A nanobody against a VRR-NUC domain-containing protein

The starting design is a 122-residue nanobody, modelled against a helical stretch and the neighbouring loops and strand of a VRR-NUC domain-containing protein from Hyphomicrobiales. Every structure and change in binding described here is computed, not measured.

Target sequence: MATPRRIPEWRLQHAAIKALFQARKEGMALRYAASMNAGLRSPRDRAIAKATGMAAGEPDLNIYLPKGRLLQIEYKTEDGELSSEQIDAHAEILDLGFPPVAVVVAKDEDDAANQTLKLVRQRIQDIQ

Starting design, numbered sequentially rather than by an antibody scheme: QVQLQESGGGLVQAGGSLRLSCAASGTIFDINWKGWYRQAPGKERELVASIRSTGKIKYADSVKGRFTISRDNAKNTVYLQMNSLKPEDTAVYYCAVLVSVLSKPRRYEVYWGQGTQVTVSS

This is the structural model for those sequences.
């Protein structure tokens, strides 16, 4: 039976961050920040995160672009599913009038990075 | 793939009414959210109204009391009844849906209609 070539979602996001870092270094006007720390937290740190507003289902990556534009990205492997919390968060973001969260389904790191940069270029040029 | 077909736009005098329809077709497992956006020339696209699968409804403040969103789940169709129209309502109206095309993996993505023009004259 063929073993799936499974790349964990954090590696997809990491590749995207490396590409964004390089794009900023080359002069692209953007700021990015991940919404969650993937590292282990002590019970105290988890409690503080919740108390200060860490929200279930928040998109993985927020990208701030010129003219007040926002691009939010959720990274998924080819068989990855959105959790109920992610689905609710995506719908709430739509209800608030923000652009849809982009779901980047990527087969590997290069695919994630390429799709991310494509979305950034499109959003910079869009008036939406 | 999912296709959205909007209809019901057109030219109307101020104070008039229009009803927009948006029918979703294609491969659809589930629709979690349906909404109407509008975009006037040179302006950002803005949410007008939305309805969740739960029945929860939201309206932009500028249309509240004048516009009514409704749905027909059997037909995968969402409606926008627009009453007491004003010239400020002139825009291209787009429907959007948050759809999973597969039961597994279940992933919701937004699909957009092509837009329908609404023009409100004085």
């Amino acid at each position: 039976m063929a073993t799936p070539r499974r790349i964990p979602e954090w590696r997809l996001q990491h590749a995207a961050i490396k590409a964004l870092f390089q794009a900023r270094k080359e002069g692209m006007a953007l700021r990015y920040a991940a919404s969650m720390n993937a590292g282990l937290r002590s019970p105290r740190d988890r409690a503080i995160a919740k108390a200060t507003g860490m929200a279930a289902g928040e998109p993985d990556l927020n990208i701030y672009l010129p003219k007040g534009r926002l691009l939010q990205i959720e990274y998924k492997t080819e068989d990855g599913e959105l959790s109920s919390e992610q689905i609710d968060a995506h719908a709430e973001i739509l209800d608030l009038g923000f652009p849809p969260v982009a779901v980047v389904v990527a087969k590997d790191e290069d695919d994630a990075a390429n799709q991310t940069l494509k979305l950034v270029r499109q959003r910079i040029q869009d008036i939406q | 793939q999912v296709q959205l077909q909007e209809s019901g736009g057109g030219l109307v005098q101020a104070g008039g009414s229009l009803r927009l329809s948006c029918a979703a077709s294609g491969t659809i497992f589930d629709i979690n959210w349906k909404g109407w956006y509008r975009q006037a020339p040179g302006k950002e696209r803005e949410l007008v109204a939305s309805i969740r699968s739960t029945g929860k409804i939201k309206y932009a403040d500028s249309v509240k009391g004048r516009f009514t969103i409704s749905r027909d789940n059997a037909k995968n169709t969402v409606y926008l009844q627009m009453n007491s129209l004003k010239p400020e309502d002139t825009a291209v109206y787009y429907c959007a849906v948050l759809v999973s095309v597969l039961s597994k993996p279940r992933r919701y993505e937004v699909y957009w209609g092509q837009g329908t023009q609404v023009t409100v004259s004085s």

On the target's helix, binder W33 and L98 cover A91 and L94, binder W33 and S50 hydrogen-bond to D95, and binder R52 pairs with D88. Residues 105 to 107 of the binder's CDR3 follow the target loop around E81, while binder V110 and W112 rest on target P100. This is the first working design.

Candidate 1. The S50I variant, set against the working design, is predicted to be a much weaker binder. S50, in CDR2, hydrogen-bonds to target D95, and the variant has no reliable placement. Isoleucine cannot make that bond and probably crowds the carboxylate with nonpolar atoms.

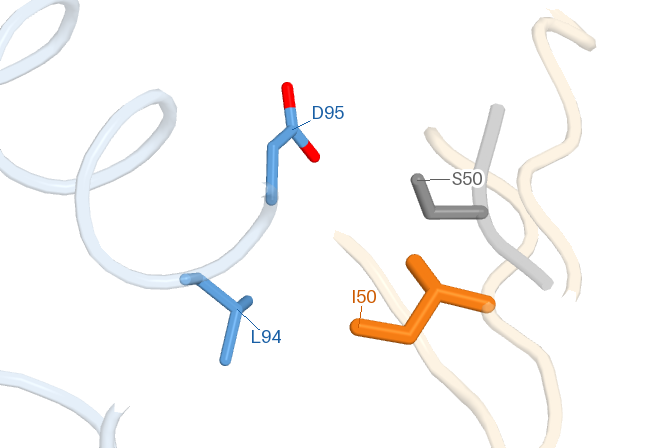
S50I beside target L94 and D95, with the old side chain gray, the new one orange and target residues blue. Each close-up shows one of several predicted models, with close polar atoms joined by dashes; the text follows the consensus of the predictions, so the two can differ.

Candidate 2. The prediction for N32R/L98D/V110D is a large setback. Binder N32 only grazes target I87 and A91, but binder L98 lies against A91 and L94, and V110 against L94 and P100. The new contacts are uncertain. Two carboxylates on this nonpolar surface are plausibly costly, though no one substitution can be blamed.

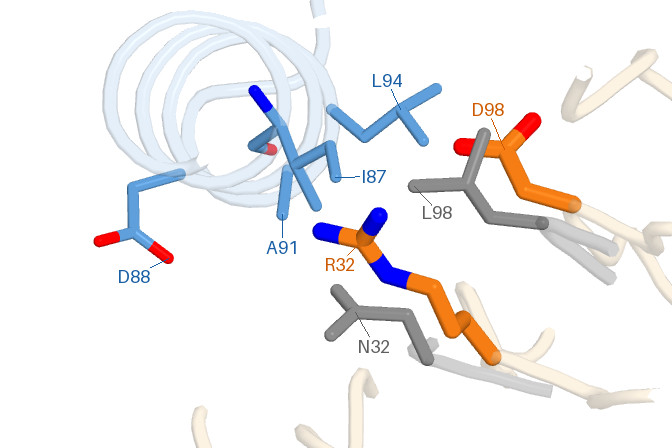
N32R and L98D, laid onto the earlier pose, with target I87, D88, A91 and L94.

Candidate 3. Next to the working design, the W33M variant is expected to bind far worse. W33, in CDR1, covers target A91 and L94 while hydrogen-bonding to D95. No dependable pose emerges, but methionine has neither a flat ring nor a donor group, and both may matter.

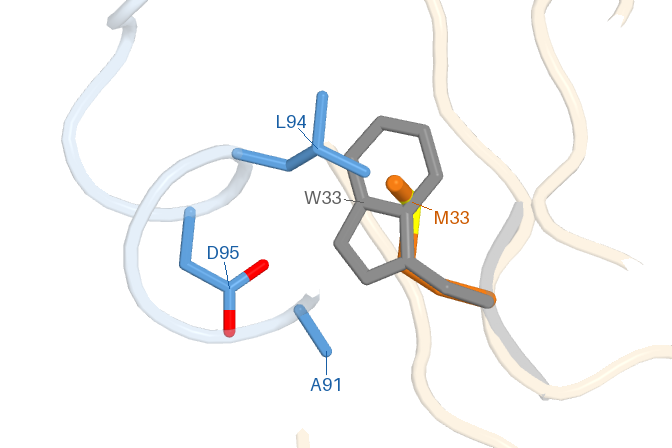
W33M, laid onto the earlier pose, with target A91, L94 and D95.

Candidate 4. L98I appears detrimental to predicted binding. L98, in CDR3, sits against target A91 and L94, and where isoleucine would sit is unclear. The two are equal in size and both nonpolar, so branching nearer the backbone may simply fit less well.

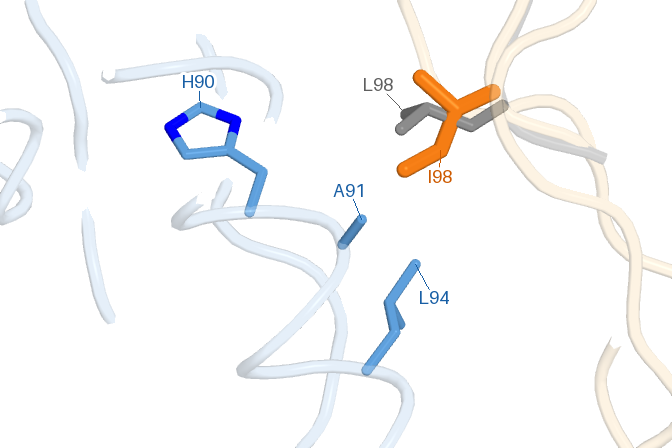
L98I with target H90, A91 and L94.

Candidate 5. Modelling of W33F places it below the working design. Phenylalanine keeps a ring that could cover target A91 and L94, although its position is unresolved. It cannot repeat tryptophan's hydrogen bond to target D95, which suggests that a ring alone is insufficient.

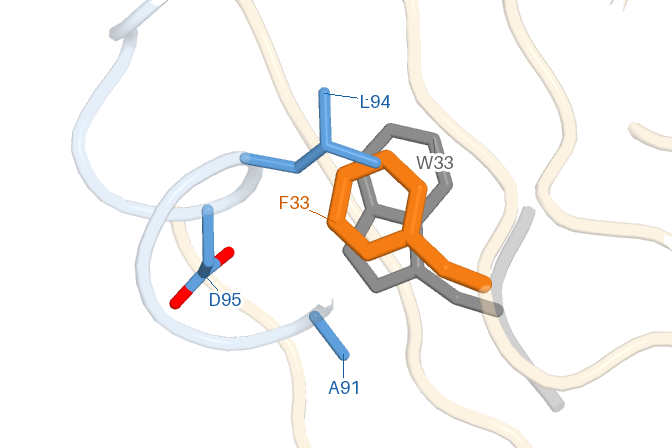
W33F with target A91, L94 and D95.

Candidate 6. The L98I/R107S/V110P variant is a weaker predicted binder than the working design. Binder R107 lies against target K76, G80 and V105 and hydrogen-bonds to the backbone of E78 and G80, while binder L98 and V110 share target L94. The variant cannot be placed with assurance. L98I is unfavorable alone, so the effects of the other two substitutions remain unknown.

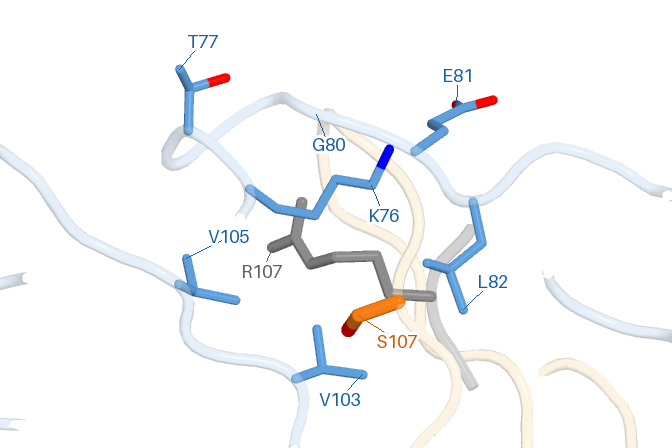
R107S, laid onto the earlier pose, with nearby target residues including K76, G80 and V105.

Candidate 7. For V110Y, the computed result is a setback. V110, in CDR3, nestles against target L94 and P100. Tyrosine's contacts are undetermined, but its ring may be too bulky for a spot that suits a compact nonpolar group.

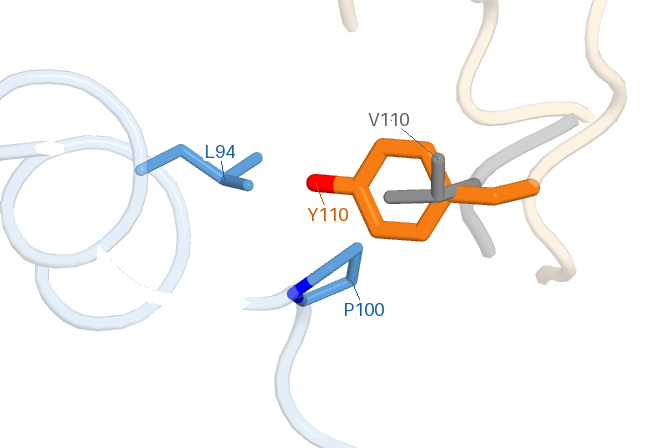
V110Y with target L94 and P100.

Candidate 8. Compared with the working design, the R52N variant is predicted to bind worse. R52, in CDR2, forms a salt bridge with target D88 and leans on A91. The variant's pose is uncertain, but short, neutral asparagine presumably forfeits the attraction to this acidic helix.

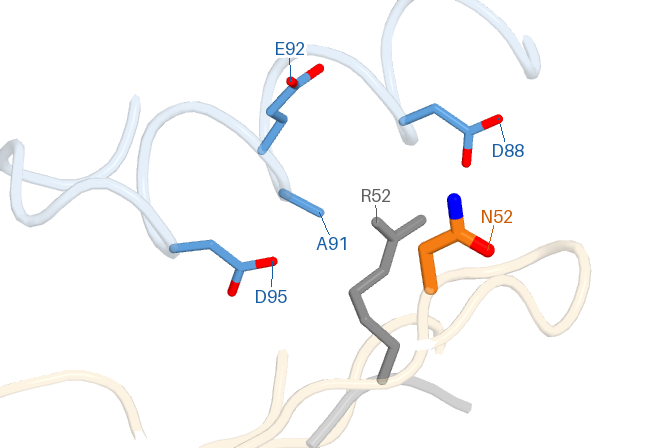
R52N with target D88, A91, E92 and D95.

Candidate 9. S50H appears harmful to modelled binding. It replaces the serine that hydrogen-bonds to target D95, and no trustworthy arrangement results. Histidine can donate a hydrogen bond, so this result, taken with S50I, suggests that small size matters as well as polarity.

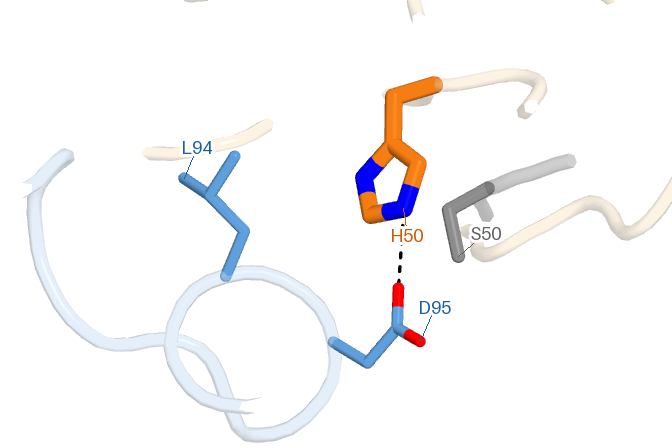
S50H with target L94 and D95.

Candidate 10. The calculation puts P105T below the working design. Binder P105 rests on target loop residues D79 and E81, while threonine's contacts cannot be established. Proline restricts the backbone and may help hold CDR3 in a suitable shape.

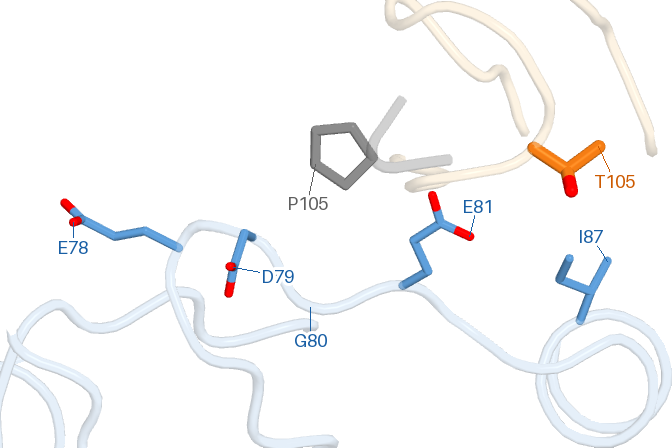
P105T, laid onto the earlier pose, with target E78, D79, G80, E81 and I87.

Candidate 11. The R107T variant, set against the working design, is a stronger predicted binder. Threonine gives up arginine's bonds to the backbone of target E78 and G80 and merely brushes V105, but the pose shifts. Binder P105 moves from target D79 and E81 to E78 and V105. Binder Y108 gains a hydrogen bond to the backbone of target L82, while the backbone of binder R106 loses one to E81. The benefit probably comes from this reseating rather than from threonine's own contacts. R107T is carried forward.

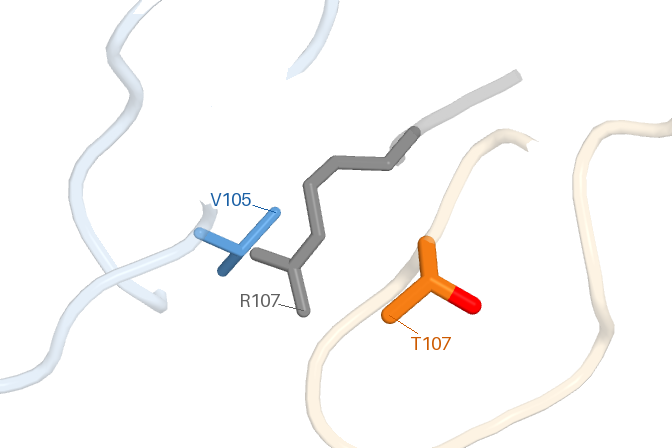
R107T with target V105, the old binder laid onto the new pose.

Candidate 12. The prediction for R52N, now on the R107T background, is a large setback. In the shifted pose, binder R52 lies along target A91 and E92 and forms its salt bridge with D95. Asparagine again yields no clear pose, and the repeated loss points to a need for reach and positive charge.

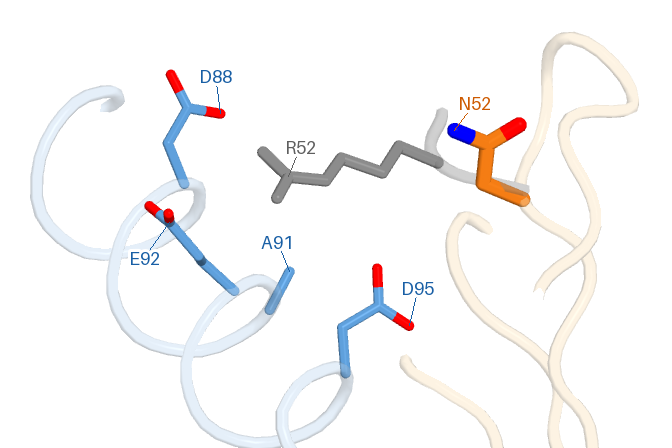
R52N with target D88, A91, E92 and D95.

Candidate 13. Next to the working design, W33H/T107V/Y108N is expected to bind much worse. Binder T107 makes little contact, but W33 engages target A91, L94 and D95, and binder Y108 covers target L82 and V103 besides bonding to the L82 backbone. The new interface is unresolved. Shrinking two large aromatics plausibly sacrifices packing, though the three effects cannot be separated.

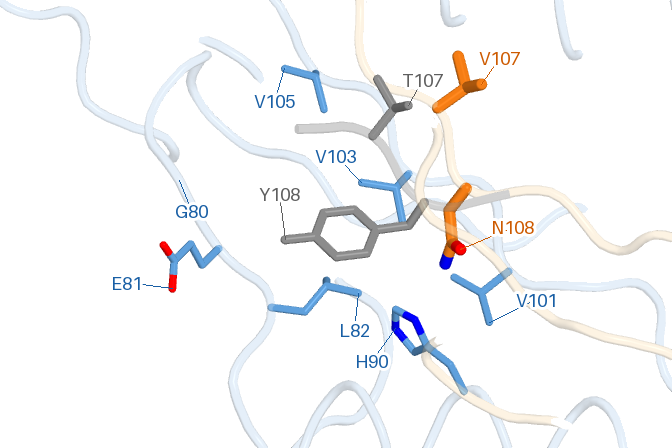
Y108N and T107V with target residues including L82, V103 and V105.

Candidate 14. R106F appears strongly detrimental to predicted binding. Binder R106 only skims target E81 and V105, and phenylalanine has no assured position, so the contacts do not explain so large a loss. Positive charge near the acidic loop may matter even without close contact.

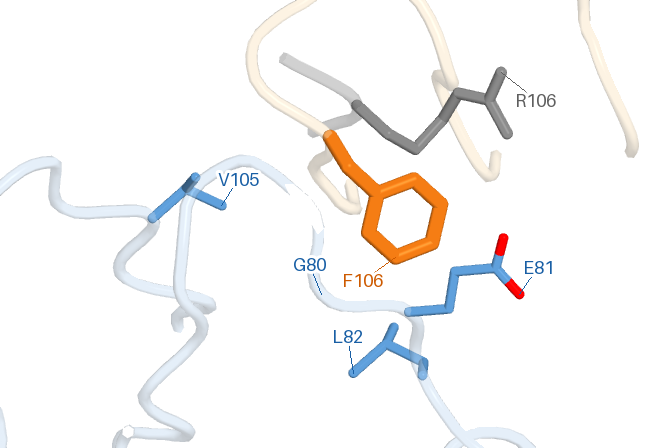
R106F with target G80, E81, L82 and V105.

Candidate 15. Modelling places L98V/R106T/T107L far below the working design. Binder L98 meets target L94, whereas R106 and T107 make only glancing contacts, and the variant's geometry is uncertain. A shorter side chain at 98 and lost charge at 106 would fit earlier results, but neither is isolated here.

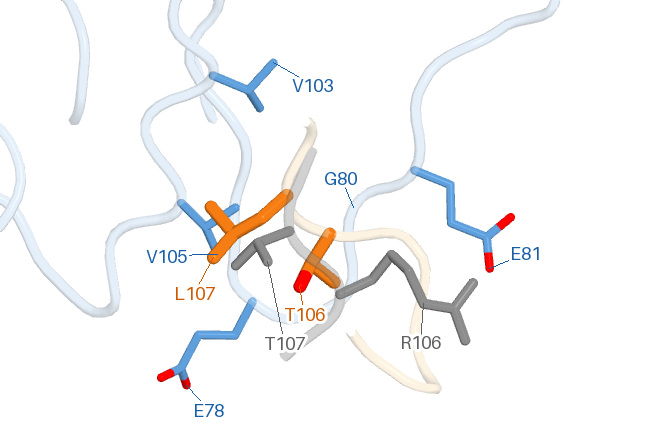
T107L and R106T with target E78, G80, E81, V103 and V105.

Candidate 16. The L98F variant is predicted to be a much stronger binder than the working design. Where leucine rests on target L94 alone, phenylalanine spans I87, H90 and L94. Binder framework residue Y37 also gains a hydrogen bond to the backbone of target L94. The broad ring probably fills space along successive helical turns that leucine, isoleucine and valine cannot. L98F joins R107T in the working design.

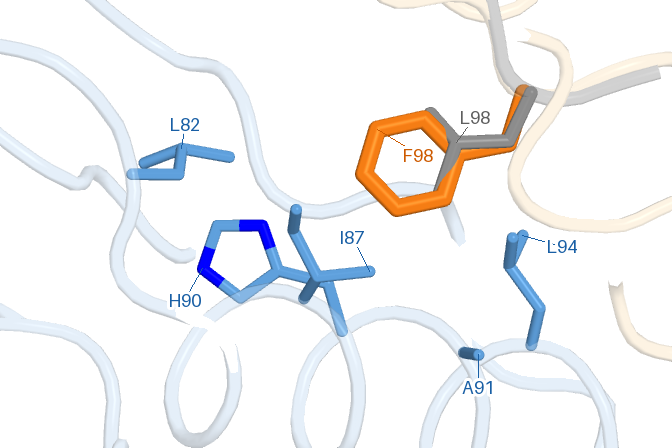
L98F with target L82, I87, H90, A91 and L94.

Candidate 17. For N32Y/W33Y/Y108W, the computed result is an improvement. Binder Y32 meets target I87, as N32 does in the working design. Y33 keeps tryptophan's contacts, including the hydrogen bond, and adds packing against target D95. W108 loses the bond to the target L82 backbone but extends its coverage of E81, L82 and V103 to V105. Elsewhere, binder R106 gains a salt bridge with target E81, binder F98 trades target L94 for L82, and binder Y37 settles against L94. Wider aromatic coverage may explain the gain, but no single substitution can claim it. All three are kept.

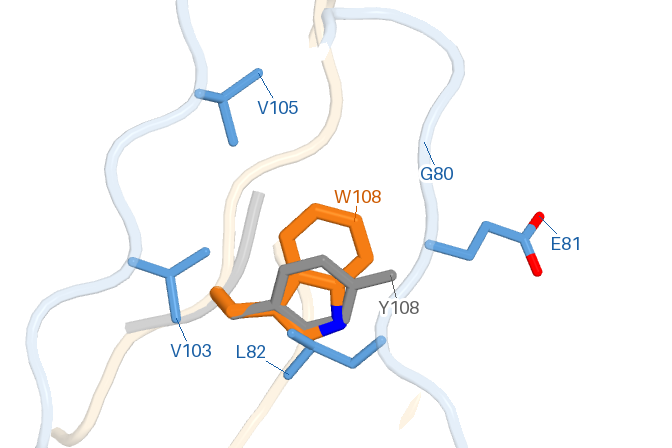
Y108W with target G80, E81, L82, V103 and V105.

Candidate 18. Next to the working design, the R106S variant is predicted to bind far worse. Binder R106 now pairs with target E81, and neutral serine, whose placement is uncertain, cannot form that salt bridge. Together with R106F, this suggests that arginine's charge is important here.

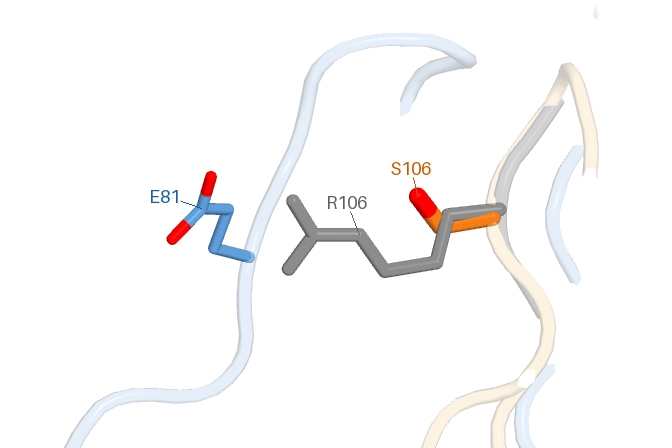
R106S with target E81.

The best design overall is candidate 17, which carries N32Y/W33Y/L98F/R107T/Y108W. It is predicted to bind far better than the starting design, and its interface is modelled with confidence.

Final design: QVQLQESGGGLVQAGGSLRLSCAASGTIFDIYYKGWYRQAPGKERELVASIRSTGKIKYADSVKGRFTISRDNAKNTVYLQMNSLKPEDTAVYYCAVFVSVLSKPRTWEVYWGQGTQVTVSS

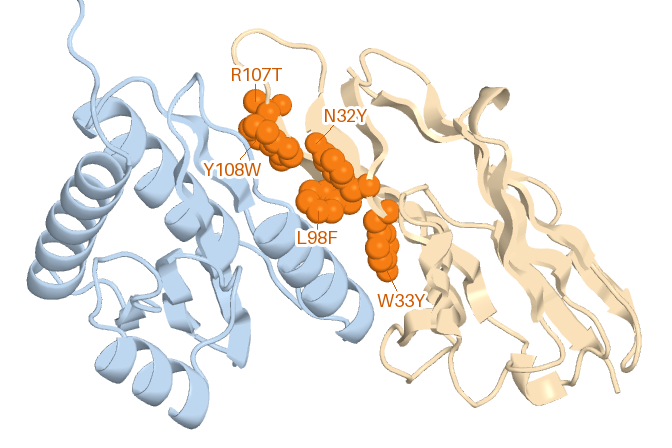
The whole final complex, with the target pale blue, the binder pale orange and the side chains that differ from the start as orange spheres.

Against this target, the predictions favor aromatic packing flanked by positive charge. Binder F98 covers target L82, I87 and H90, while binder W108 covers E81, L82, V103 and V105. Binder position 33 suits a large ring with a donor for target D95, either tyrosine or tryptophan. Arginine is preferred at binder 52, facing target D88 and D95, and at 106, facing E81. Compact side chains are favored at other binder positions: serine at 50, proline at 105, threonine rather than arginine at 107, and valine at 110.

The predictions argue against bulk at binder 50 or 110, isoleucine at 98, losing the ring or donor at 33, and removing the charge at 52 or 106. On the weaker evidence of combined substitutions, they also discourage shrinking binder 108 and setting acidic groups against the target's nonpolar patch around L94.